The surface covered in this nanobody series lay mostly on the strands of Rickettsia ecotin, with some adjoining loops, and mixed aromatic and aliphatic side chains with polar and charged ones.

Target sequence: MQNLLSLFIIFFCLNTYSNPMPLGLELNKTTNIDLTKKYKIINKEPNYWQGYNYYIEPNEKTISKALVICNDFNVIEAVILKINIV

Starting nanobody: QVQLVETGGGLVQAGGSLRLSCAASGSVSSILAYGWFRQAPGKEREFVATINTAIGRPYYADSVKGRFTISRDNGKNMVYLQMHSLKPEDTAIYYCAAVDFGASYRAESFDYWGQGTQVTVSS

All structures were modeled, so every effect on binding is a prediction, not a measurement. Each candidate was made from the reference, the best design up to that point. Substitutions always refer to the nanobody, and target residues are marked as ecotin's.

L32->E, in CDR1, decreased predicted affinity. It traded a hydrophobic side chain for an acid, but neither this candidate nor the start could be placed reliably on ecotin, so contacts offered no explanation.

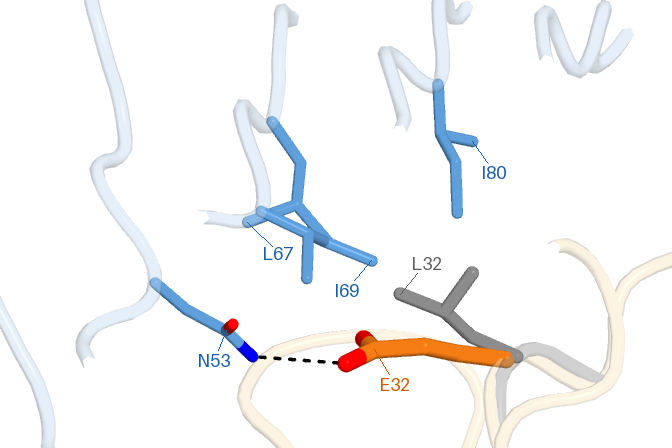
L32->E near ecotin's L67 and I80, with the old side chain gray, the new one orange and target residues blue. Dashes in these pictures mark polar contacts in a single prediction; a bond that most other predictions lack is treated as absent in the text.

I55->L, in CDR2, left the prediction essentially unchanged. The substitution only moved a branch in the side chain, the binding mode stayed uncertain, and the start remained the reference.

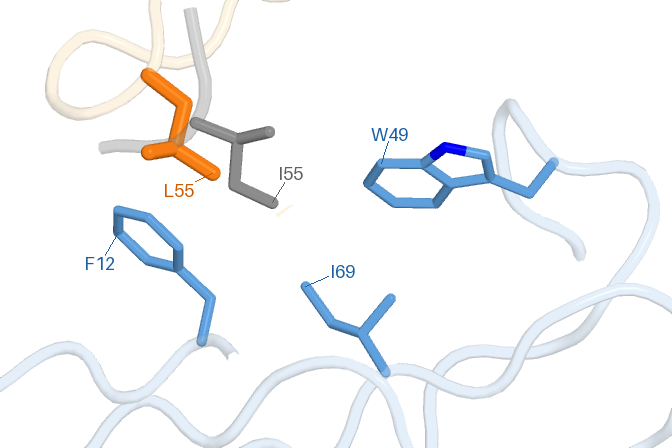
I55->L near ecotin's F12, W49 and I69.

Combining I55->L with Y59->M in CDR2 and A103->D in CDR3 increased predicted affinity, giving a new reference. A defined interface appeared: L55 lay against ecotin's I10 and F12, and M59 against its Y48 and W49. D103 made a backbone hydrogen bond with ecotin's N53 and rested on its I69. Since I55->L alone had been neutral, the gain probably needed at least one of the other substitutions.

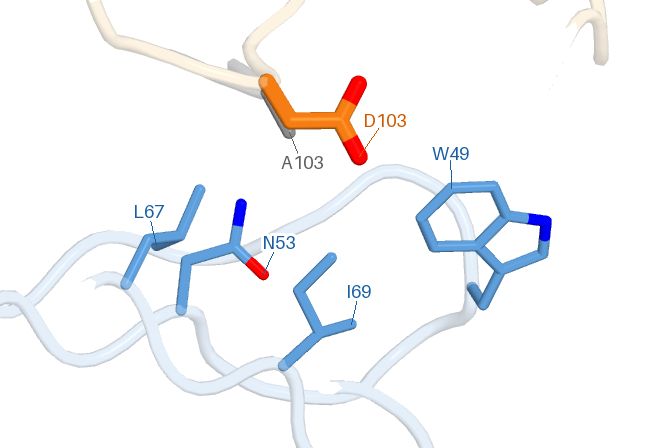
A103->D near ecotin's N53 and I69.

A candidate with S29->V and L32->Y in CDR1, N52->Y in CDR2 and D100->W in CDR3 came out behind in the prediction. L32 had nestled against ecotin's F8 and I80, while the other three each grazed one of that pair. Three new aromatic side chains may have crowded this patch, and no reliable binding mode remained.

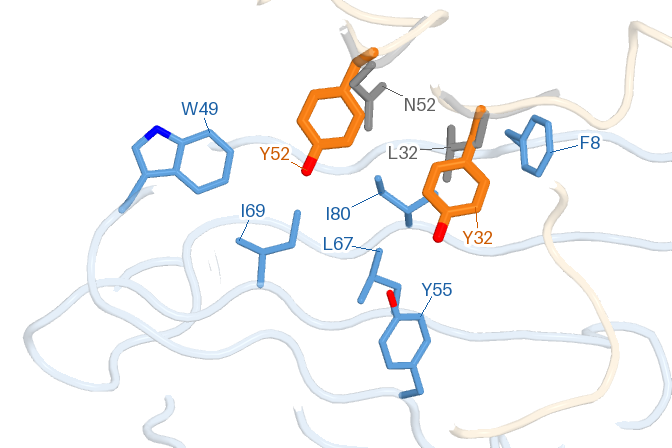
L32->Y and N52->Y near ecotin's F8, W49 and I80.

The predicted effect of I31->P in CDR1 was positive, and it was carried forward. Isoleucine had only brushed ecotin's F8 and proline made no steady contact, so contacts did not explain the gain. Proline's restricted backbone may have favored a useful loop shape.

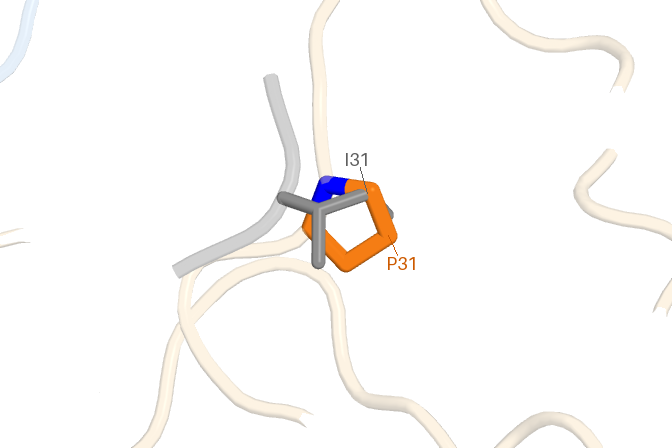
I31->P, with no target residue close enough to be drawn.

Predicted affinity decreased sharply with S30->K, M59->F, F101->Q and D103->N, spread over all three CDRs. In the reference, F101 of CDR3 sat among ecotin's F8, Y55, K65, A66, L67, I80 and K82, a pocket suited to a nonpolar ring. Polar glutamine there was a plausible reason the interface became uncertain, although the contacts of M59 and D103 were also at stake.

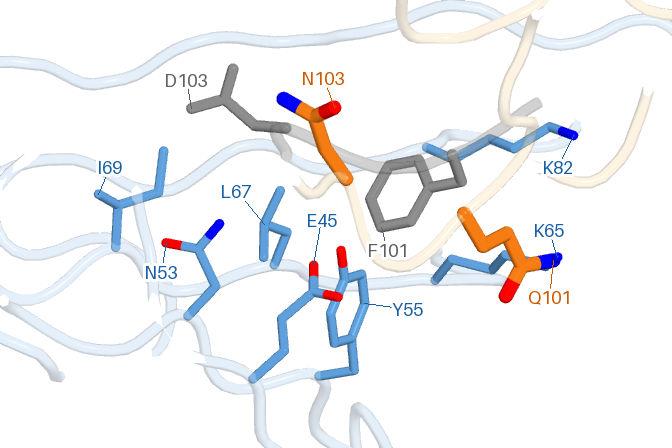
F101->Q and D103->N near ecotin's N53, Y55 and L67.

On its own, G102->L in CDR3 had a strongly negative predicted effect. Glycine had lightly touched ecotin's Y55 and L67, and with leucine the nanobody had no clear placement. In this background, the loop may have needed glycine's small size or flexibility.

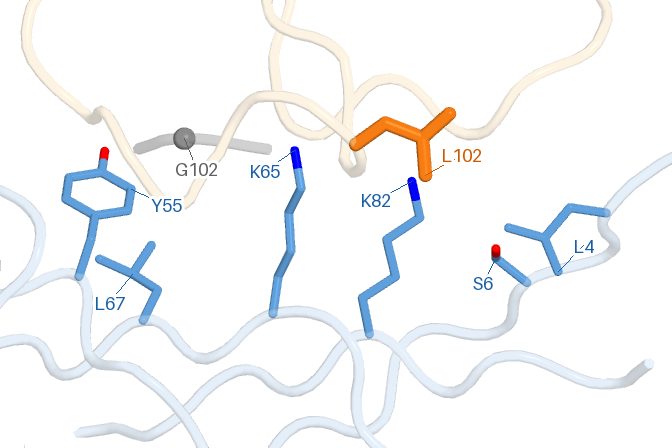
G102->L near ecotin's Y55, K65 and L67.

S29->W in CDR1, N52->F in CDR2, and D103->M and Y105->E in CDR3 together came out far behind in the prediction. Y105 had leaned on ecotin's N47 and Y48, and D103 had bonded to its N53. Replacing an aromatic contact with a charge, or adding bulk elsewhere, could explain why no dependable interface was found.

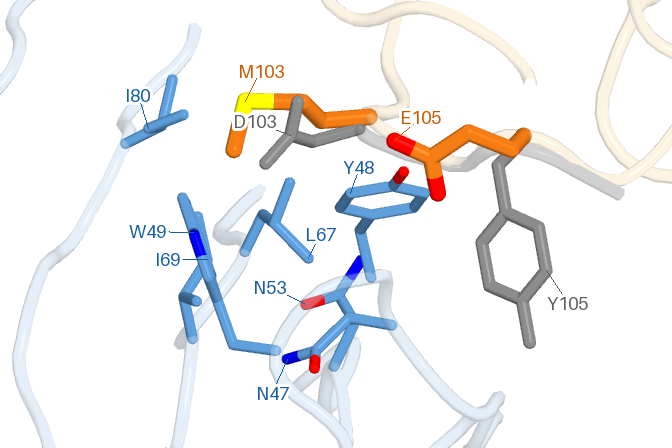
D103->M and Y105->E near ecotin's N47, Y48 and N53.

V28->I in CDR1 was neutral in the prediction and was not kept. Valine had skimmed ecotin's N3, L4 and L5, whereas isoleucine skimmed only L4. The nanobody's R106 also stopped packing against ecotin's P46, at no evident cost.

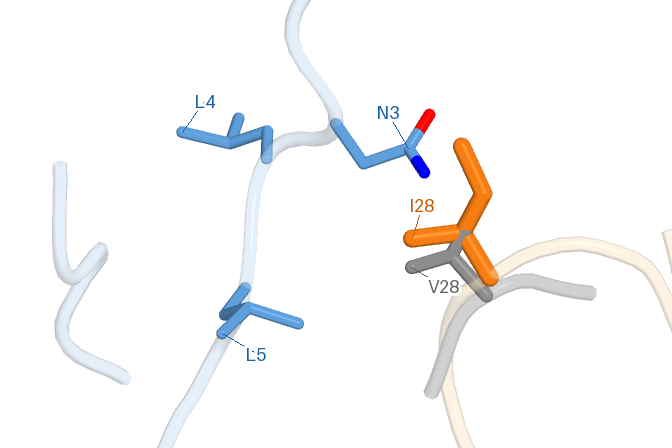
V28->I near ecotin's N3, L4 and L5.

Tested alone, L32->Y greatly decreased predicted affinity. Leucine's fit against ecotin's F8 and I80 gave way to an uncertain binding mode, suggesting that this CDR1 site could not accommodate a larger, rigid ring.

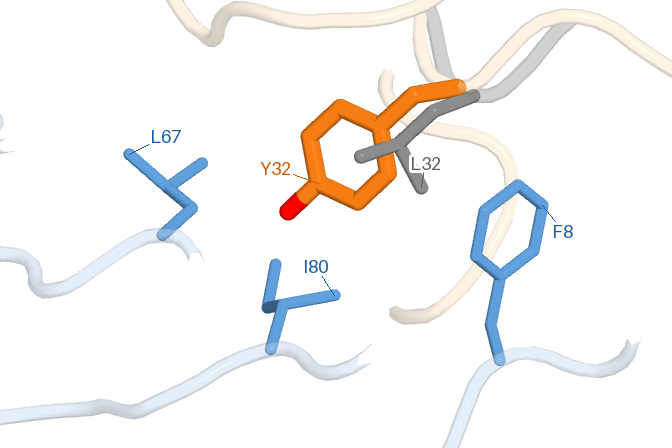
L32->Y near ecotin's F8, L67 and I80.

With V28->E, predicted affinity hardly moved and the reference stayed. Glutamate kept only a faint contact with ecotin's N3. This end of CDR1 was probably exposed enough to tolerate a charge.

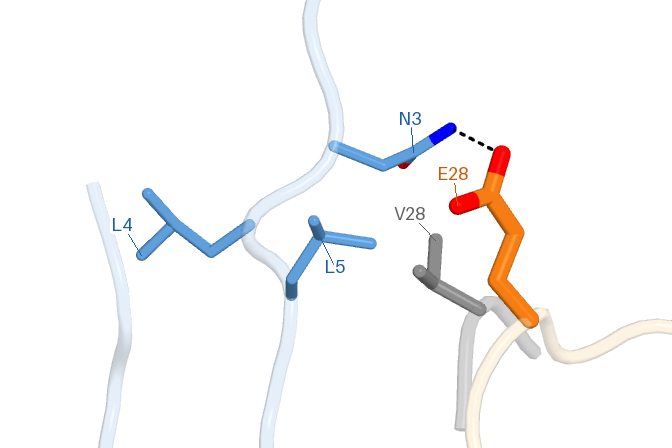
V28->E near ecotin's N3, L4 and L5.

V28->I, S30->L and A33->S in CDR1, joined by G102->L in CDR3, came out ahead in the prediction and became the reference. Glancing contacts turned into hydrophobic packing: I28 on ecotin's L4, L30 on its F8 and L102 on its Y55. Position 33 still had no steady partner. In CDR2, A54 gained contact with ecotin's F8 and I80, and R57 formed a salt bridge with its E77. In exchange, L55, D103 and Y105 lost their packing against ecotin's I10, I69 and N47, respectively.

Alone, V28->I had been neutral and G102->L strongly unfavorable, so the substitutions appeared to depend on one another. A small shift in how the nanobody sat may have made room for L102, but no single substitution could be credited.

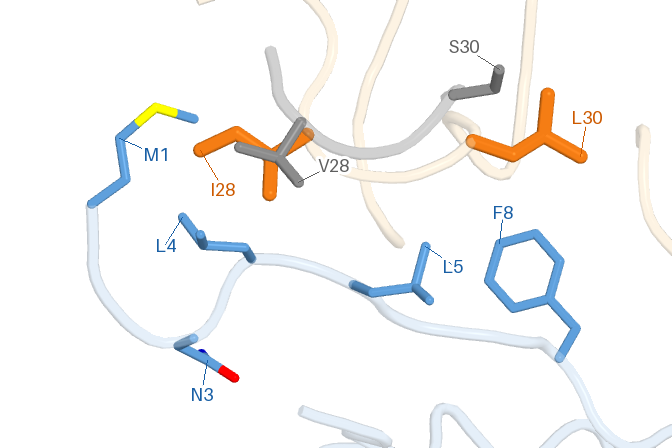
V28->I and S30->L near ecotin's L4 and F8.

The predicted effect of L30->T, P31->E and L32->F in CDR1, with R106->H in CDR3, was strongly negative. Both leucines had pressed on ecotin's F8, and R106 had hydrogen-bonded to the backbone of its P46. The complex became poorly defined, perhaps because CDR1 lost both its fit and its proline, or because histidine lacked arginine's reach.

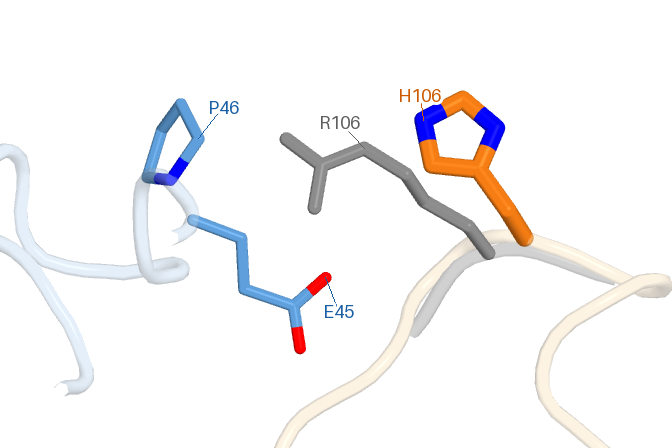
R106->H near ecotin's E45 and P46.

A54->R and L55->Y in CDR2, together with F101->Y in CDR3, decreased predicted affinity steeply. A54 had been tucked against ecotin's F8, I10 and I80, an unpromising place for a long, charged side chain. L55 and F101 also met ecotin's I80, so any of these enlargements could have cost the nanobody its defined position.

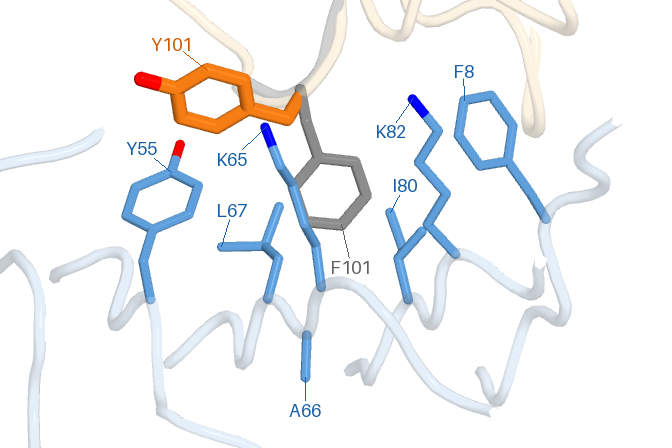
F101->Y near ecotin's F8, Y55 and I80.

The candidate carrying L32->F in CDR1 and N52->Y, T53->F and R57->F in CDR2 fell far behind in the prediction. It removed the arginine that had lain on ecotin's W49 and paired with its E77, and added rings around its F8 and I80. Lost charge pairing and crowding were both plausible reasons that no clear interface remained.

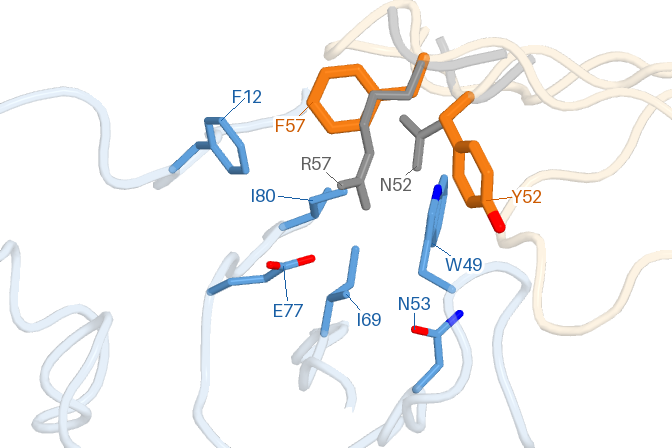
R57->F and N52->Y near ecotin's W49, E77 and I80.

N52->D and R57->T in CDR2, plus D100->E and D103->R in CDR3, produced a large decrease in predicted affinity. N52 and D100 had made only light contacts, but R57 had supplied the salt bridge and D103 had hydrogen-bonded with ecotin's N53 and Y55. Disturbing those polar links may have been what left the binding mode unresolved.

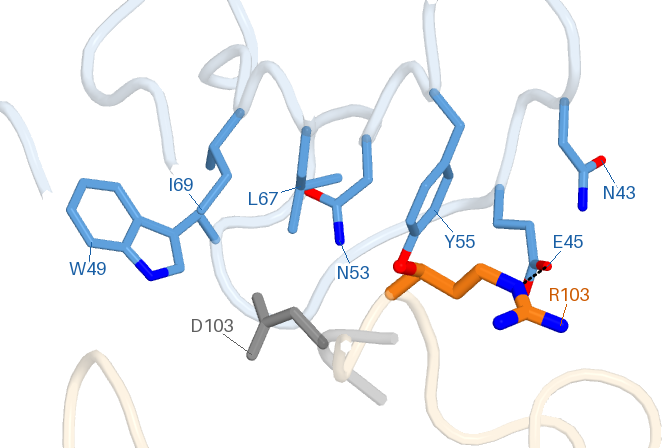
D103->R near ecotin's E45, N53 and Y55.

For S29->P and P31->S in CDR1, R57->Y in CDR2 and R106->F in CDR3, the predicted effect was heavily negative. S29 had rested on ecotin's S6, and moving the proline may have reshaped that loop. The aromatic replacements could not reproduce the arginines' charged interactions, and the candidate had no reliable placement.

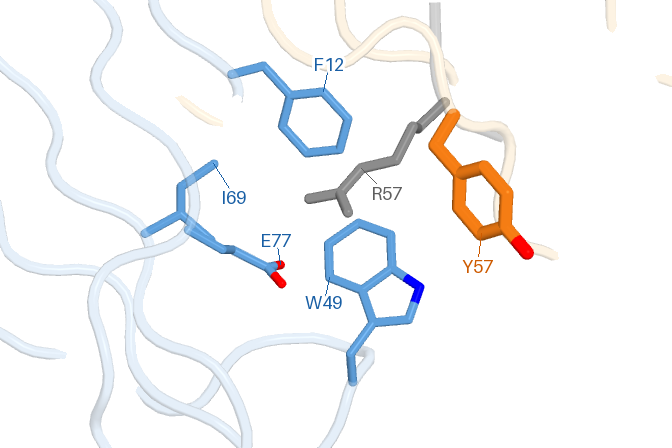
R57->Y near ecotin's W49 and E77.

F101->Y by itself came out far behind in the prediction. One added hydroxyl on this CDR3 ring was enough to leave the interface uncertain. The pocket around ecotin's F8, Y55, L67 and I80 probably offered it either too little room or no hydrogen-bond partner.

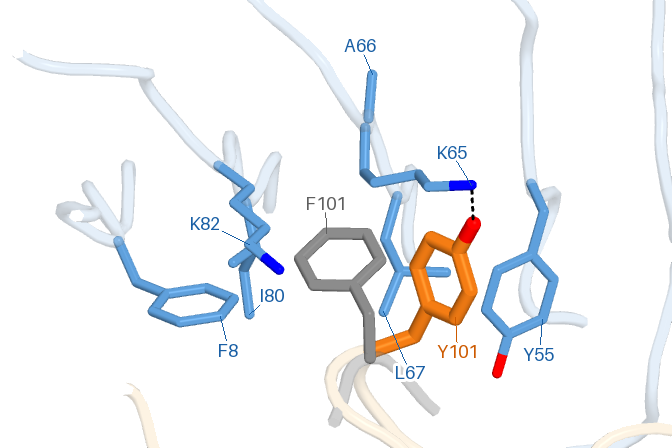
F101->Y near ecotin's Y55, K65, A66, L67 and K82.

The best design overall carried V28->I, S30->L, I31->P, A33->S, I55->L, Y59->M, G102->L and A103->D. It came out far ahead of the start in the prediction, although its interface was modeled with only moderate confidence.

Final nanobody: QVQLVETGGGLVQAGGSLRLSCAASGSISLPLSYGWFRQAPGKEREFVATINTALGRPMYADSVKGRFTISRDNGKNMVYLQMHSLKPEDTAIYYCAAVDFLDSYRAESFDYWGQGTQVTVSS

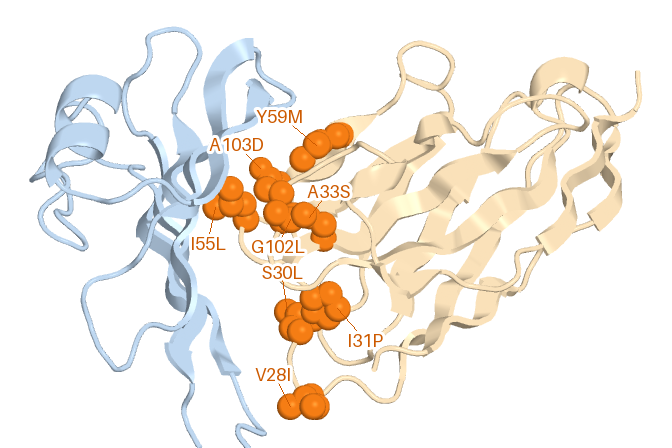
The final complex, with ecotin pale blue, the nanobody pale orange and side chains that differ from the start as orange spheres.

The predictions favored a closely fitted hydrophobic center over ecotin's F8 and I80. The clearest evidence was for phenylalanine at nanobody position 101 and leucine at 32, where tyrosine alone was very costly, and for proline at 31. Support for the rest came from combined substitutions and modeled contacts: a small residue at 54, aliphatic side chains at 28, 30 and 55, and M59 and Y105 on ecotin's Y48, which the framework's F47 and Y60 also engaged. Around this center, the favored polar links were R57 to ecotin's E77, D103 to its N53 and Y55, and R106 to its P46 backbone.

The predictions disfavored extra aromatic bulk around the center, polar groups at 101, and combinations that removed those polar links. Leucine at 102 was favored only in company with the CDR1 substitutions at 28, 30 and 33.